Changing a nanobody against a tRNA methyltransferase

The target is tRNA1(Val) (adenine(37)-N6)-methyltransferase from the Bacteroidota/Chlorobiota group.

Target sequence: MANSWFQFKEFKINQDKTAMKVGVDGVLSGAVSHLSRSMNVLDIGAGTGLLSLMAVQRSDAQVTALEIEKNAFNQCVENIKLNKQEDRITALNVSFQDYYKECKEKFDFIICNPPFFNNSFKSPDEKRNIARHSHLLPKEELIKGVSEILIKNGIFSVILPFESELIFEQMCNNYGLFCRYKLIISPKENKNPNRIIIEFSGEKEEILIENIAIRENDTNQYTKAYKKLTKDFYLHF

Starting nanobody, numbered sequentially like the target: QVQLQESGGGLVQAGGSLRLSCAASGNVSVINFMGWYRQAPGKEREFVAAISKDGTKLYADSVKGRFTISRDNAKNTVYLQMNSLKPEDTAVYYCASNGGGYWGQGTQVTVSS

Predicted starting complex, target first:
Amino acid sequence: MANSWFQFKEFKINQDKTAMKVGVDGVLSGAVSHLSRSMNVLDIGAGTGLLSLMAVQRSDAQVTALEIEKNAFNQCVENIKLNKQEDRITALNVSFQDYYKECKEKFDFIICNPPFFNNSFKSPDEKRNIARHSHLLPKEELIKGVSEILIKNGIFSVILPFESELIFEQMCNNYGLFCRYKLIISPKENKNPNRIIIEFSGEKEEILIENIAIRENDTNQYTKAYKKLTKDFYLHF
Amino acid sequence: QVQLQESGGGLVQAGGSLRLSCAASGNVSVINFMGWYRQAPGKEREFVAAISKDGTKLYADSVKGRFTISRDNAKNTVYLQMNSLKPEDTAVYYCASNGGGYWGQGTQVTVSS
Repeated sequence: MANSWFQFKEFKINQDKTAMKVGVDGVLSGAVSHLSRSMNVLDIGAGTGLLSLMAVQRSDAQVTALEIEKNAFNQCVENIKLNKQEDRITALNVSFQDYYKECKEKFDFIICNPPFFNNSFKSPDEKRNIARHSHLLPKEELIKGVSEILIKNGIFSVILPFESELIFEQMCNNYGLFCRYKLIISPKENKNPNRIIIEFSGEKEEILIENIAIRENDTNQYTKAYKKLTKDFYLHF
Repeated sequence: QVQLQESGGGLVQAGGSLRLSCAASGNVSVINFMGWYRQAPGKEREFVAAISKDGTKLYADSVKGRFTISRDNAKNTVYLQMNSLKPEDTAVYYCASNGGGYWGQGTQVTVSS
């Protein structure tokens, strides 16, 4: 499905001006984030504004949405206005790197679905070239910036390729961010994981680990577990 | 709802200065960021500068070092001091709150050579 829009139970996303469409990674990340009690949320790389709109549905928070790419930023603003969330979501056309160095406020929740970490559809040569020549937000600068603007008991949520988990966690530990939650994601039942959602905090806590498969192996339908996690968003769940 | 009113635009020679003001009224308690975008004829609207309630200041690269944003929270008013103006700064300047949730009507800035 590649419609120019996507309708959820409580909001609509126009996506005709962005390369990245609404997808499973974004919806799952926004649905499982432990932000229901959060009051000040940062959405890094907001894209269409999906995670920001999910955050205001699930909480009483104010949301700041950062998006550097101009077409995506314009679509984020459009979607905020379409859903009448101008009073709760502030979109900014700036990089995270420029933002955190100037930022004078702290956040109790920071969420990021970074396309920079997703290399599942790339050849080994393409991955090597991106790593060498890309001026992407480096993982370490993301983590450093988060550590400076997250409150001590705040939560940093990120979705990553499964193979990146251990290295990313070690970098977070070096900046005083410790894992508290992992959701290990498989594309189908009985298939190997390909994604992970991890939450970090400045406080050391007992780690909760959960597993989910998106689709059933035999039918290719969404699993009951996925439907349960996302039922407040998808129209037909 | 929030209403935004710009003032201070005009015609100025290159190298000169202007100061824009934007006063917010209505439900101002929901405003975190106030700032400026600009649109030259035939071009897309682009970010210029923004300032938060807490004093976070953000600038587009094209104006860093030349423009200064400031805010009077008691008056719900934001100012853009524009120095060392260039012909490419010619545009309609729009005040915006919360990153484009609310917009003013715009004020013309024209920089002549």

Every structure and binding effect here is computed, and none is measured.

The first step makes V30T in CDR1 and D54G in CDR2. V30 rests against target D87, and D54 lies near the similarly charged target E105. Is this variant predicted to bind more weakly than the starting design, or more strongly? More strongly, by prediction. T30 keeps the packing and adds a hydrogen bond to D87, while binder S52 gains one to E105. The new bonds and relief of charge repulsion could each help. Both changes carry forward.

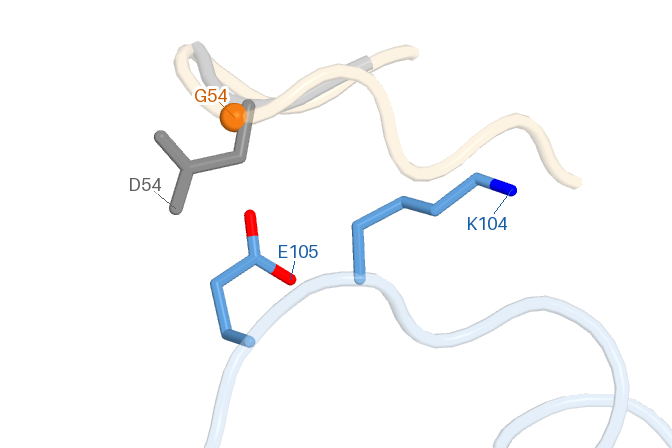
D54G beside target K104 and E105, with the old side chain gray, the new orange and target residues blue. Each close-up shows one of several predicted models, with close polar atoms joined by dashes; the text goes by what most predictions agree on, which may be fewer bonds.

Next come N32D in CDR1 and N98L in CDR3. N32 grazes target T90, while N98 packs against it and hydrogen-bonds to both T90 and the target's E86 backbone. Do these changes leave modelled binding unchanged? No, predicted binding drops sharply, with no reliable pose. Leucine's side chain cannot form hydrogen bonds, a plausible cause, though the added charge may matter too.

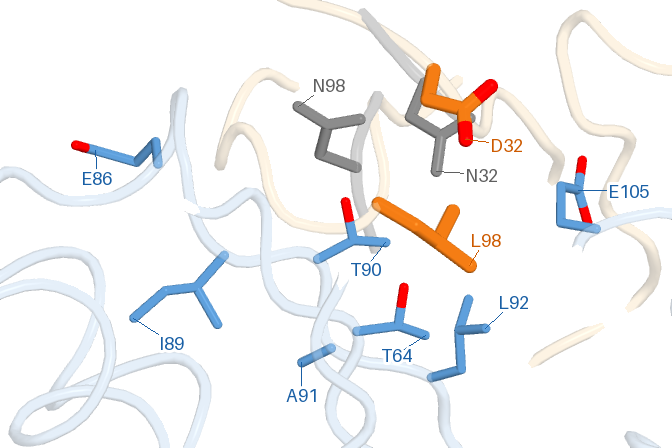
N98L and N32D overlaid on the earlier pose near target E86 and T90.

L58 in CDR2 lies against target V94, Y99 and E102, while G99 in CDR3 skims target F73, V77, T90 and A91. Do L58I and G99S affect predicted binding? They seem to: modelled binding weakens greatly. S99 bonds to the A91 backbone, but I58 loses E102, and binder T30 and framework Y37 lose their holds on target D87 and F73. Either new shape may shift the whole nanobody.

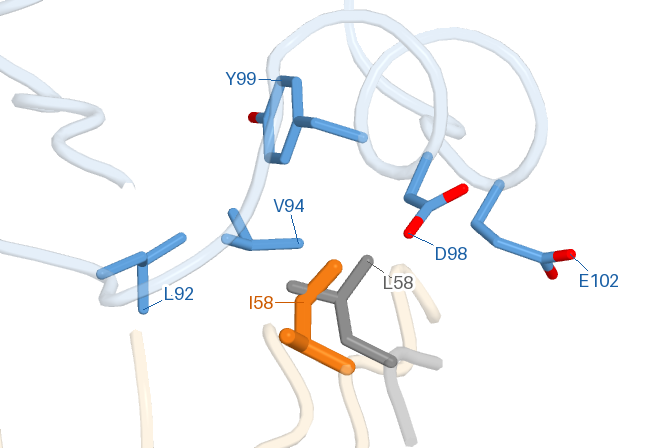
L58I near target V94, Y99 and E102.

N32Q and F33Y both alter CDR1, where N32 brushes target T90 and F33 packs against target T90 and L92. Is the variant expected to bind more weakly than the best design so far, or more strongly? More strongly, in the prediction. The longer Q32 reaches target Q62, and Y33 keeps the ring's packing while hydrogen-bonding to target Y99. Either gain could be responsible, and both changes carry forward.

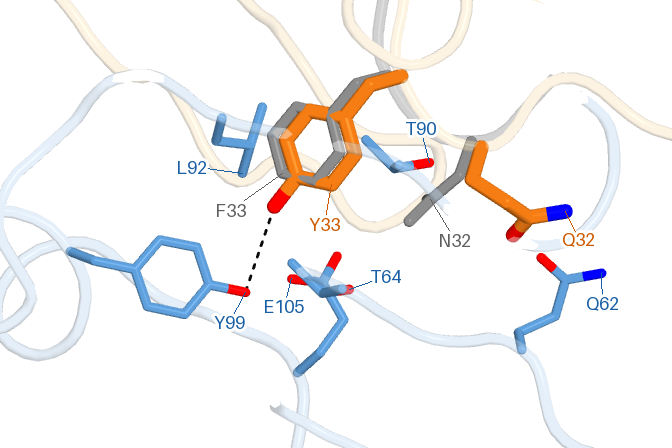
F33Y and N32Q near target Q62, T90, L92 and Y99.

Y33L replaces that ring on target T90, L92 and Y99, and G99P replaces the glycine skimming the target around A91. Is computed binding left unchanged? No, it is predicted to fall steeply, and no convincing pose emerges. Leucine lacks the hydroxyl, and proline may force CDR3 out of shape.

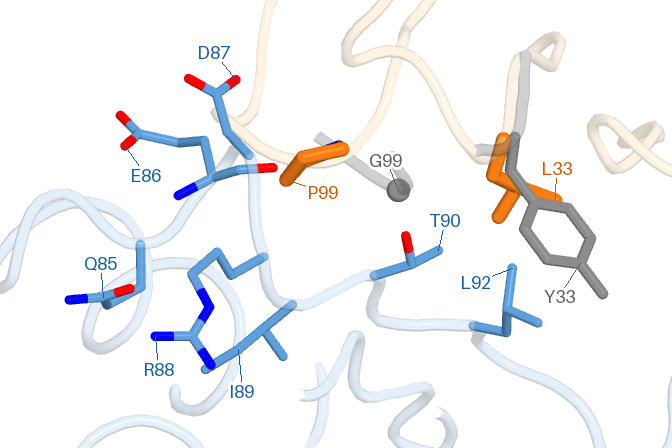
Y33L and G99P overlaid on the earlier pose near target T90 and L92.

N98D and G101L are both in CDR3, where N98 bonds to target E86 and T90, and G101 lies lightly against target K81 and E86. Do they affect modelled binding? Apparently so: predicted binding is far weaker, without a dependable pose. Aspartate cannot donate a side-chain hydrogen bond and brings negative charge toward E86, while leucine may not fit.

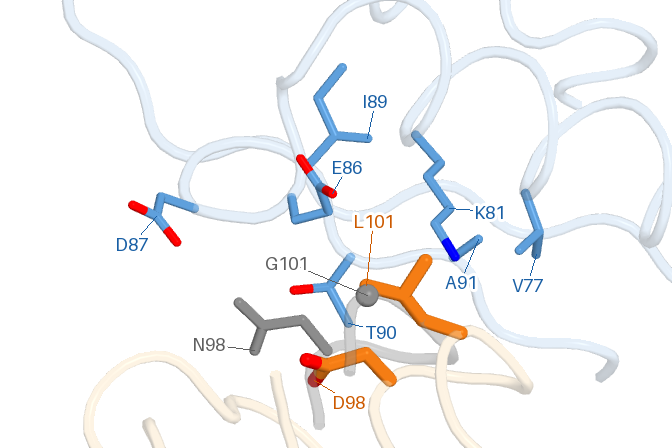
N98D and G101L near target K81, E86 and T90.

Y33S shortens the residue touching target T90, L92 and Y99, and G100M enlarges a CDR3 residue that grazes target V77 and K81. Would predicted binding be weaker or stronger? Much weaker, as modelled, and the placement is uncertain. Serine probably leaves a gap, and methionine may crowd the target helix.

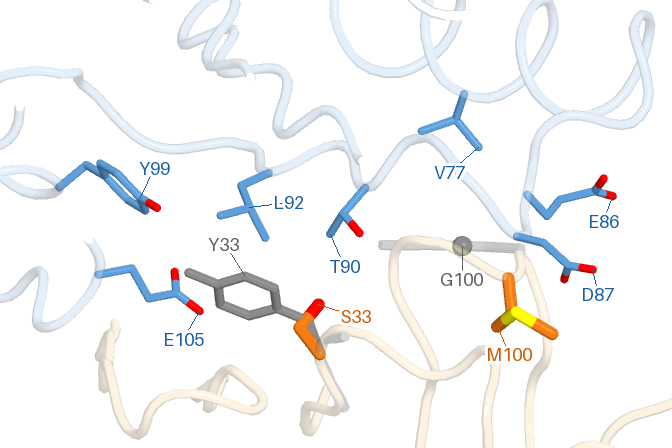
Y33S and G100M near target V77, T90, L92 and Y99.

T30S trims the residue bonded to target D87, and N98Q lengthens the one bonded to target E86 and T90. Do they leave predicted binding unchanged? No, computed binding drops heavily. Those hydrogen bonds survive, and framework E44 even gains a salt bridge to target K70, but Q98 does not pack on T90, and binder Q32 loses target Q62. Keeping the bonds is seemingly not enough if the fit loosens.

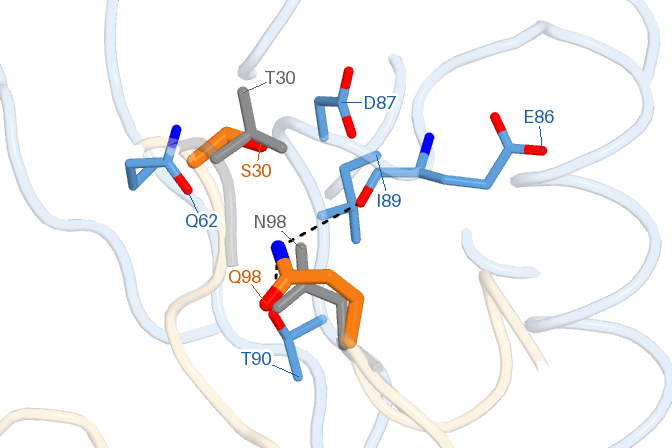
N98Q and T30S near target D87, E86 and T90.

T56 in CDR2 packs against target E102 and C103 and bonds to target E105 and the K104 backbone, while G100 brushes target V77 and K81. Do T56G and G100A affect computed binding? They seem to: predicted binding weakens greatly. A100 packs against V77, but G56 only skims E102 and K104. Losing threonine's contacts is the likelier cause, though alanine is not cleared.

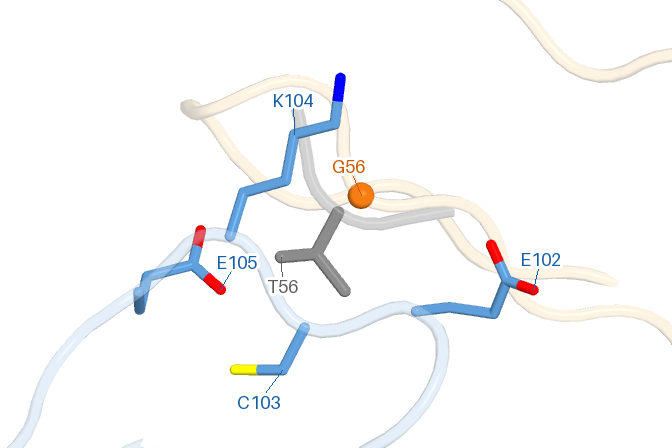
T56G beside target E102, C103, K104 and E105.

Y33N replaces the ring on target T90, L92 and Y99, and G100I the glycine near target V77 and K81. Is this variant predicted to bind more weakly than the best design so far, or more strongly? Far more weakly, by prediction, with no settled pose. Asparagine offers little packing surface, and branched isoleucine may strain the loop.

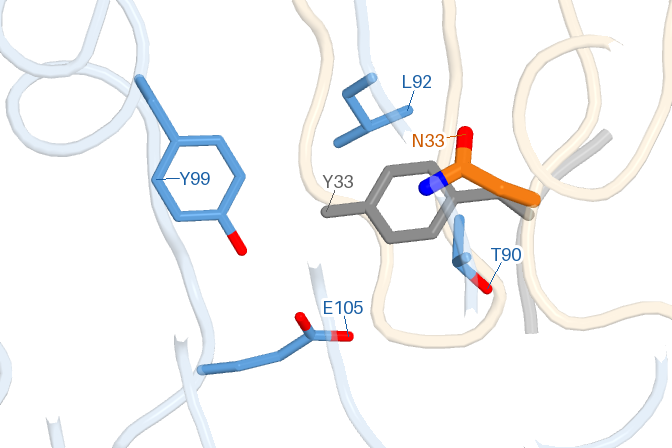
Y33N near target T90, L92 and Y99.

T30Y alters the contact with target D87, and G99R the glycine close to target F73, V77, T90 and A91. Is predicted binding unchanged? No, modelled binding falls a long way, and the pose is unreliable. Both residues grow considerably, and arginine in particular may find no room.

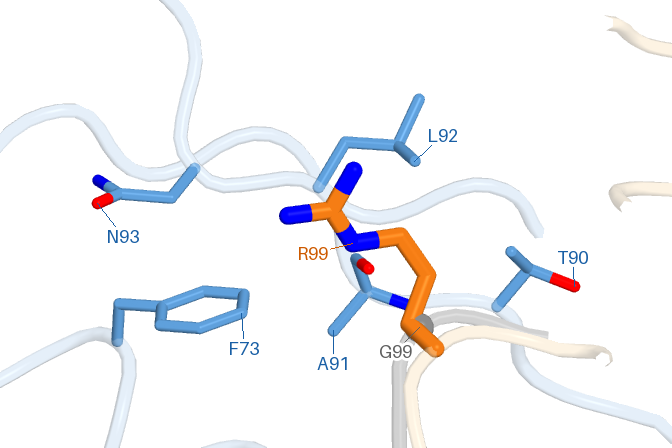
G99R near target F73, T90 and A91.

Y33F removes the hydroxyl bonded to target Y99, and G99W replaces the binder glycine by target A91. Do they affect modelled binding? They appear to: predicted binding is much weaker, with no credible pose. Earlier designs dock with F33, so the bulk of tryptophan is the stronger suspect.

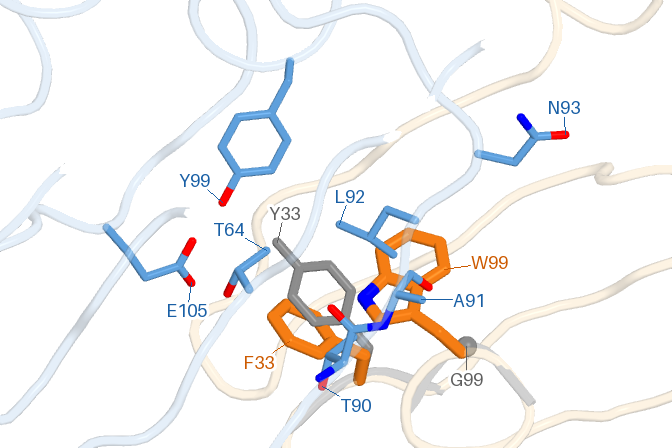
G99W and Y33F overlaid on the earlier pose near target A91, L92 and Y99.

G55A and L58Q are both in CDR2, where G55 grazes target K104 and E105, and L58 packs against target V94, Y99 and E102. Would computed binding be weaker or stronger? It is predicted to be much weaker, with the pose in doubt. Polar glutamine probably suits this largely hydrophobic patch poorly, though alanine may contribute.

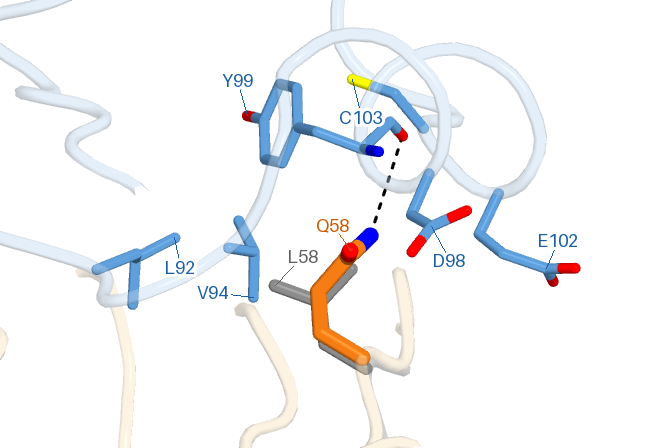
L58Q near target V94, Y99 and E102.

T30H replaces the threonine bonded to target D87, and G55E the glycine skimming target K104 and E105. Do they leave modelled binding unchanged? Yes, roughly, in the prediction. H30 packs against D87 without the hydrogen bond, and E55 stays at the fringe. That bond may be dispensable, and position 55 evidently accepts a side chain, which points toward L58Q in the previous step. Neither change is kept.

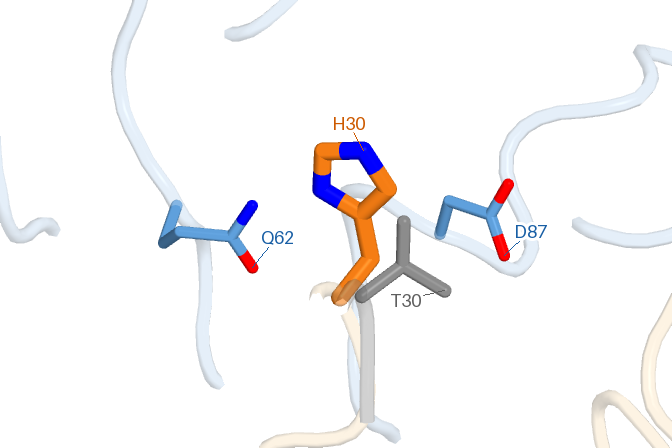
T30H near target Q62 and D87.

Y33N now comes with G54K. Y33 touches target T90, L92 and Y99, and the G54 backbone bonds to target E105. Does the pair affect predicted binding? It seems to: computed binding weakens sharply. N33 keeps only T90, and K54 packs against E105 with no salt bridge or backbone bond. The missing ring is a likely cause, though lysine may share the blame.

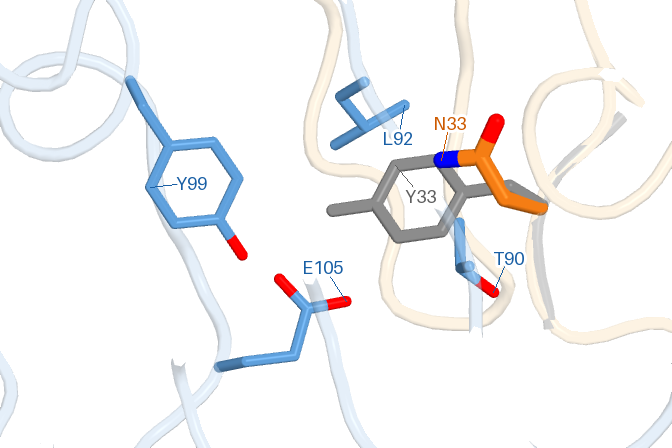
Y33N beside target T90, L92 and Y99.

T56D and L58G replace the CDR2 residues that meet target E102 through E105 and target V94, Y99 and E102, respectively. Would modelled binding be weaker or stronger? Far weaker, by prediction, with no trustworthy pose. Aspartate may be repelled by the two glutamates, while glycine gives up leucine's packing.

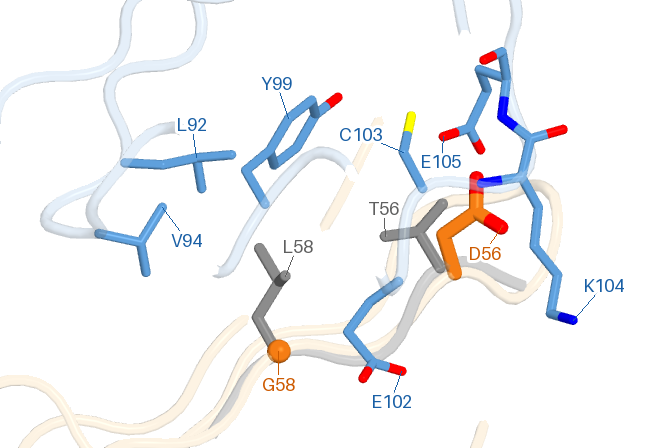
T56D and L58G overlaid on the earlier pose near target V94, Y99, E102 and E105.

L58R replaces the leucine on target V94, Y99 and E102, and G100I again replaces the glycine by target V77 and K81. Is computed binding unchanged? No, predicted binding drops steeply, and no firm pose appears. Despite the acidic E102 nearby, arginine may fit the patch badly, or isoleucine may disrupt CDR3.

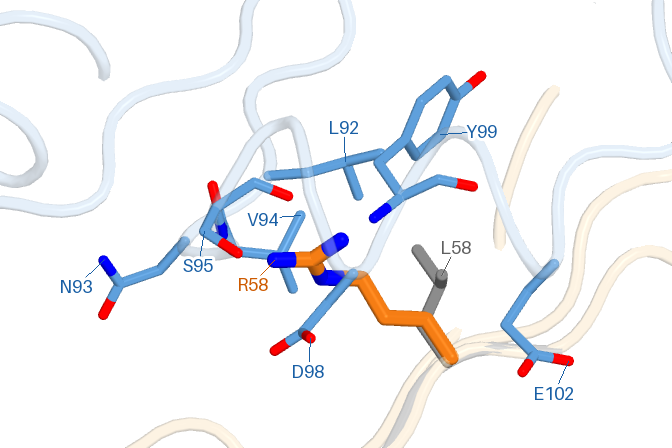
L58R overlaid on the earlier pose near target V94, D98, Y99 and E102.

The best design overall comes from the fourth step and carries V30T, N32Q, F33Y and D54G. It is predicted to bind far better than the start, with a confidently modelled interface.

Final sequence: QVQLQESGGGLVQAGGSLRLSCAASGNVSTIQYMGWYRQAPGKEREFVAAISKGGTKLYADSVKGRFTISRDNAKNTVYLQMNSLKPEDTAVYYCASNGGGYWGQGTQVTVSS

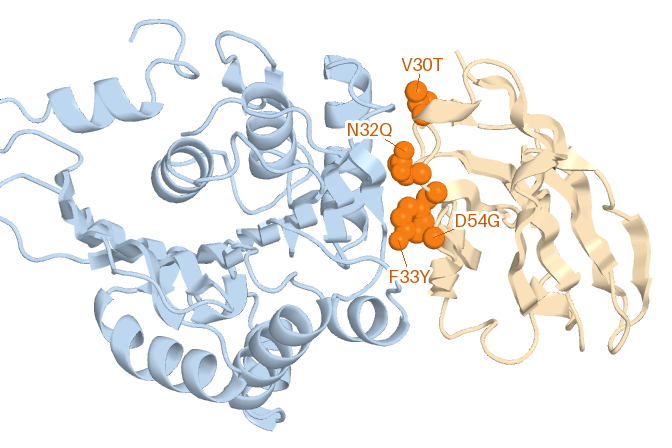
The final complex, with the target pale blue, the binder pale orange and changed side chains as orange spheres.

Because every step pairs two changes, the preferences at single positions are inferences. The predictions favor an aromatic ring at binder position 33, ideally tyrosine, to cover target T90 and L92 and bond to target Y99. They favor asparagine at 98 for target E86 and T90, threonine at 56 for target E102 through E105, and leucine at 58 for target V94 and Y99. Glutamine at 32 reaches target Q62, and framework Y37 and F47 pack against target F73 and V94. Binder positions 30 and 55 look more forgiving.

The predictions disfavor acidic side chains at binder positions 54, 56 and 98, close to the target's glutamates, and any loss of packing at 33, 56 or 58. They also favor keeping the CDR3 glycines at 99 to 101, since every variant that adds a side chain there is predicted to bind far more weakly.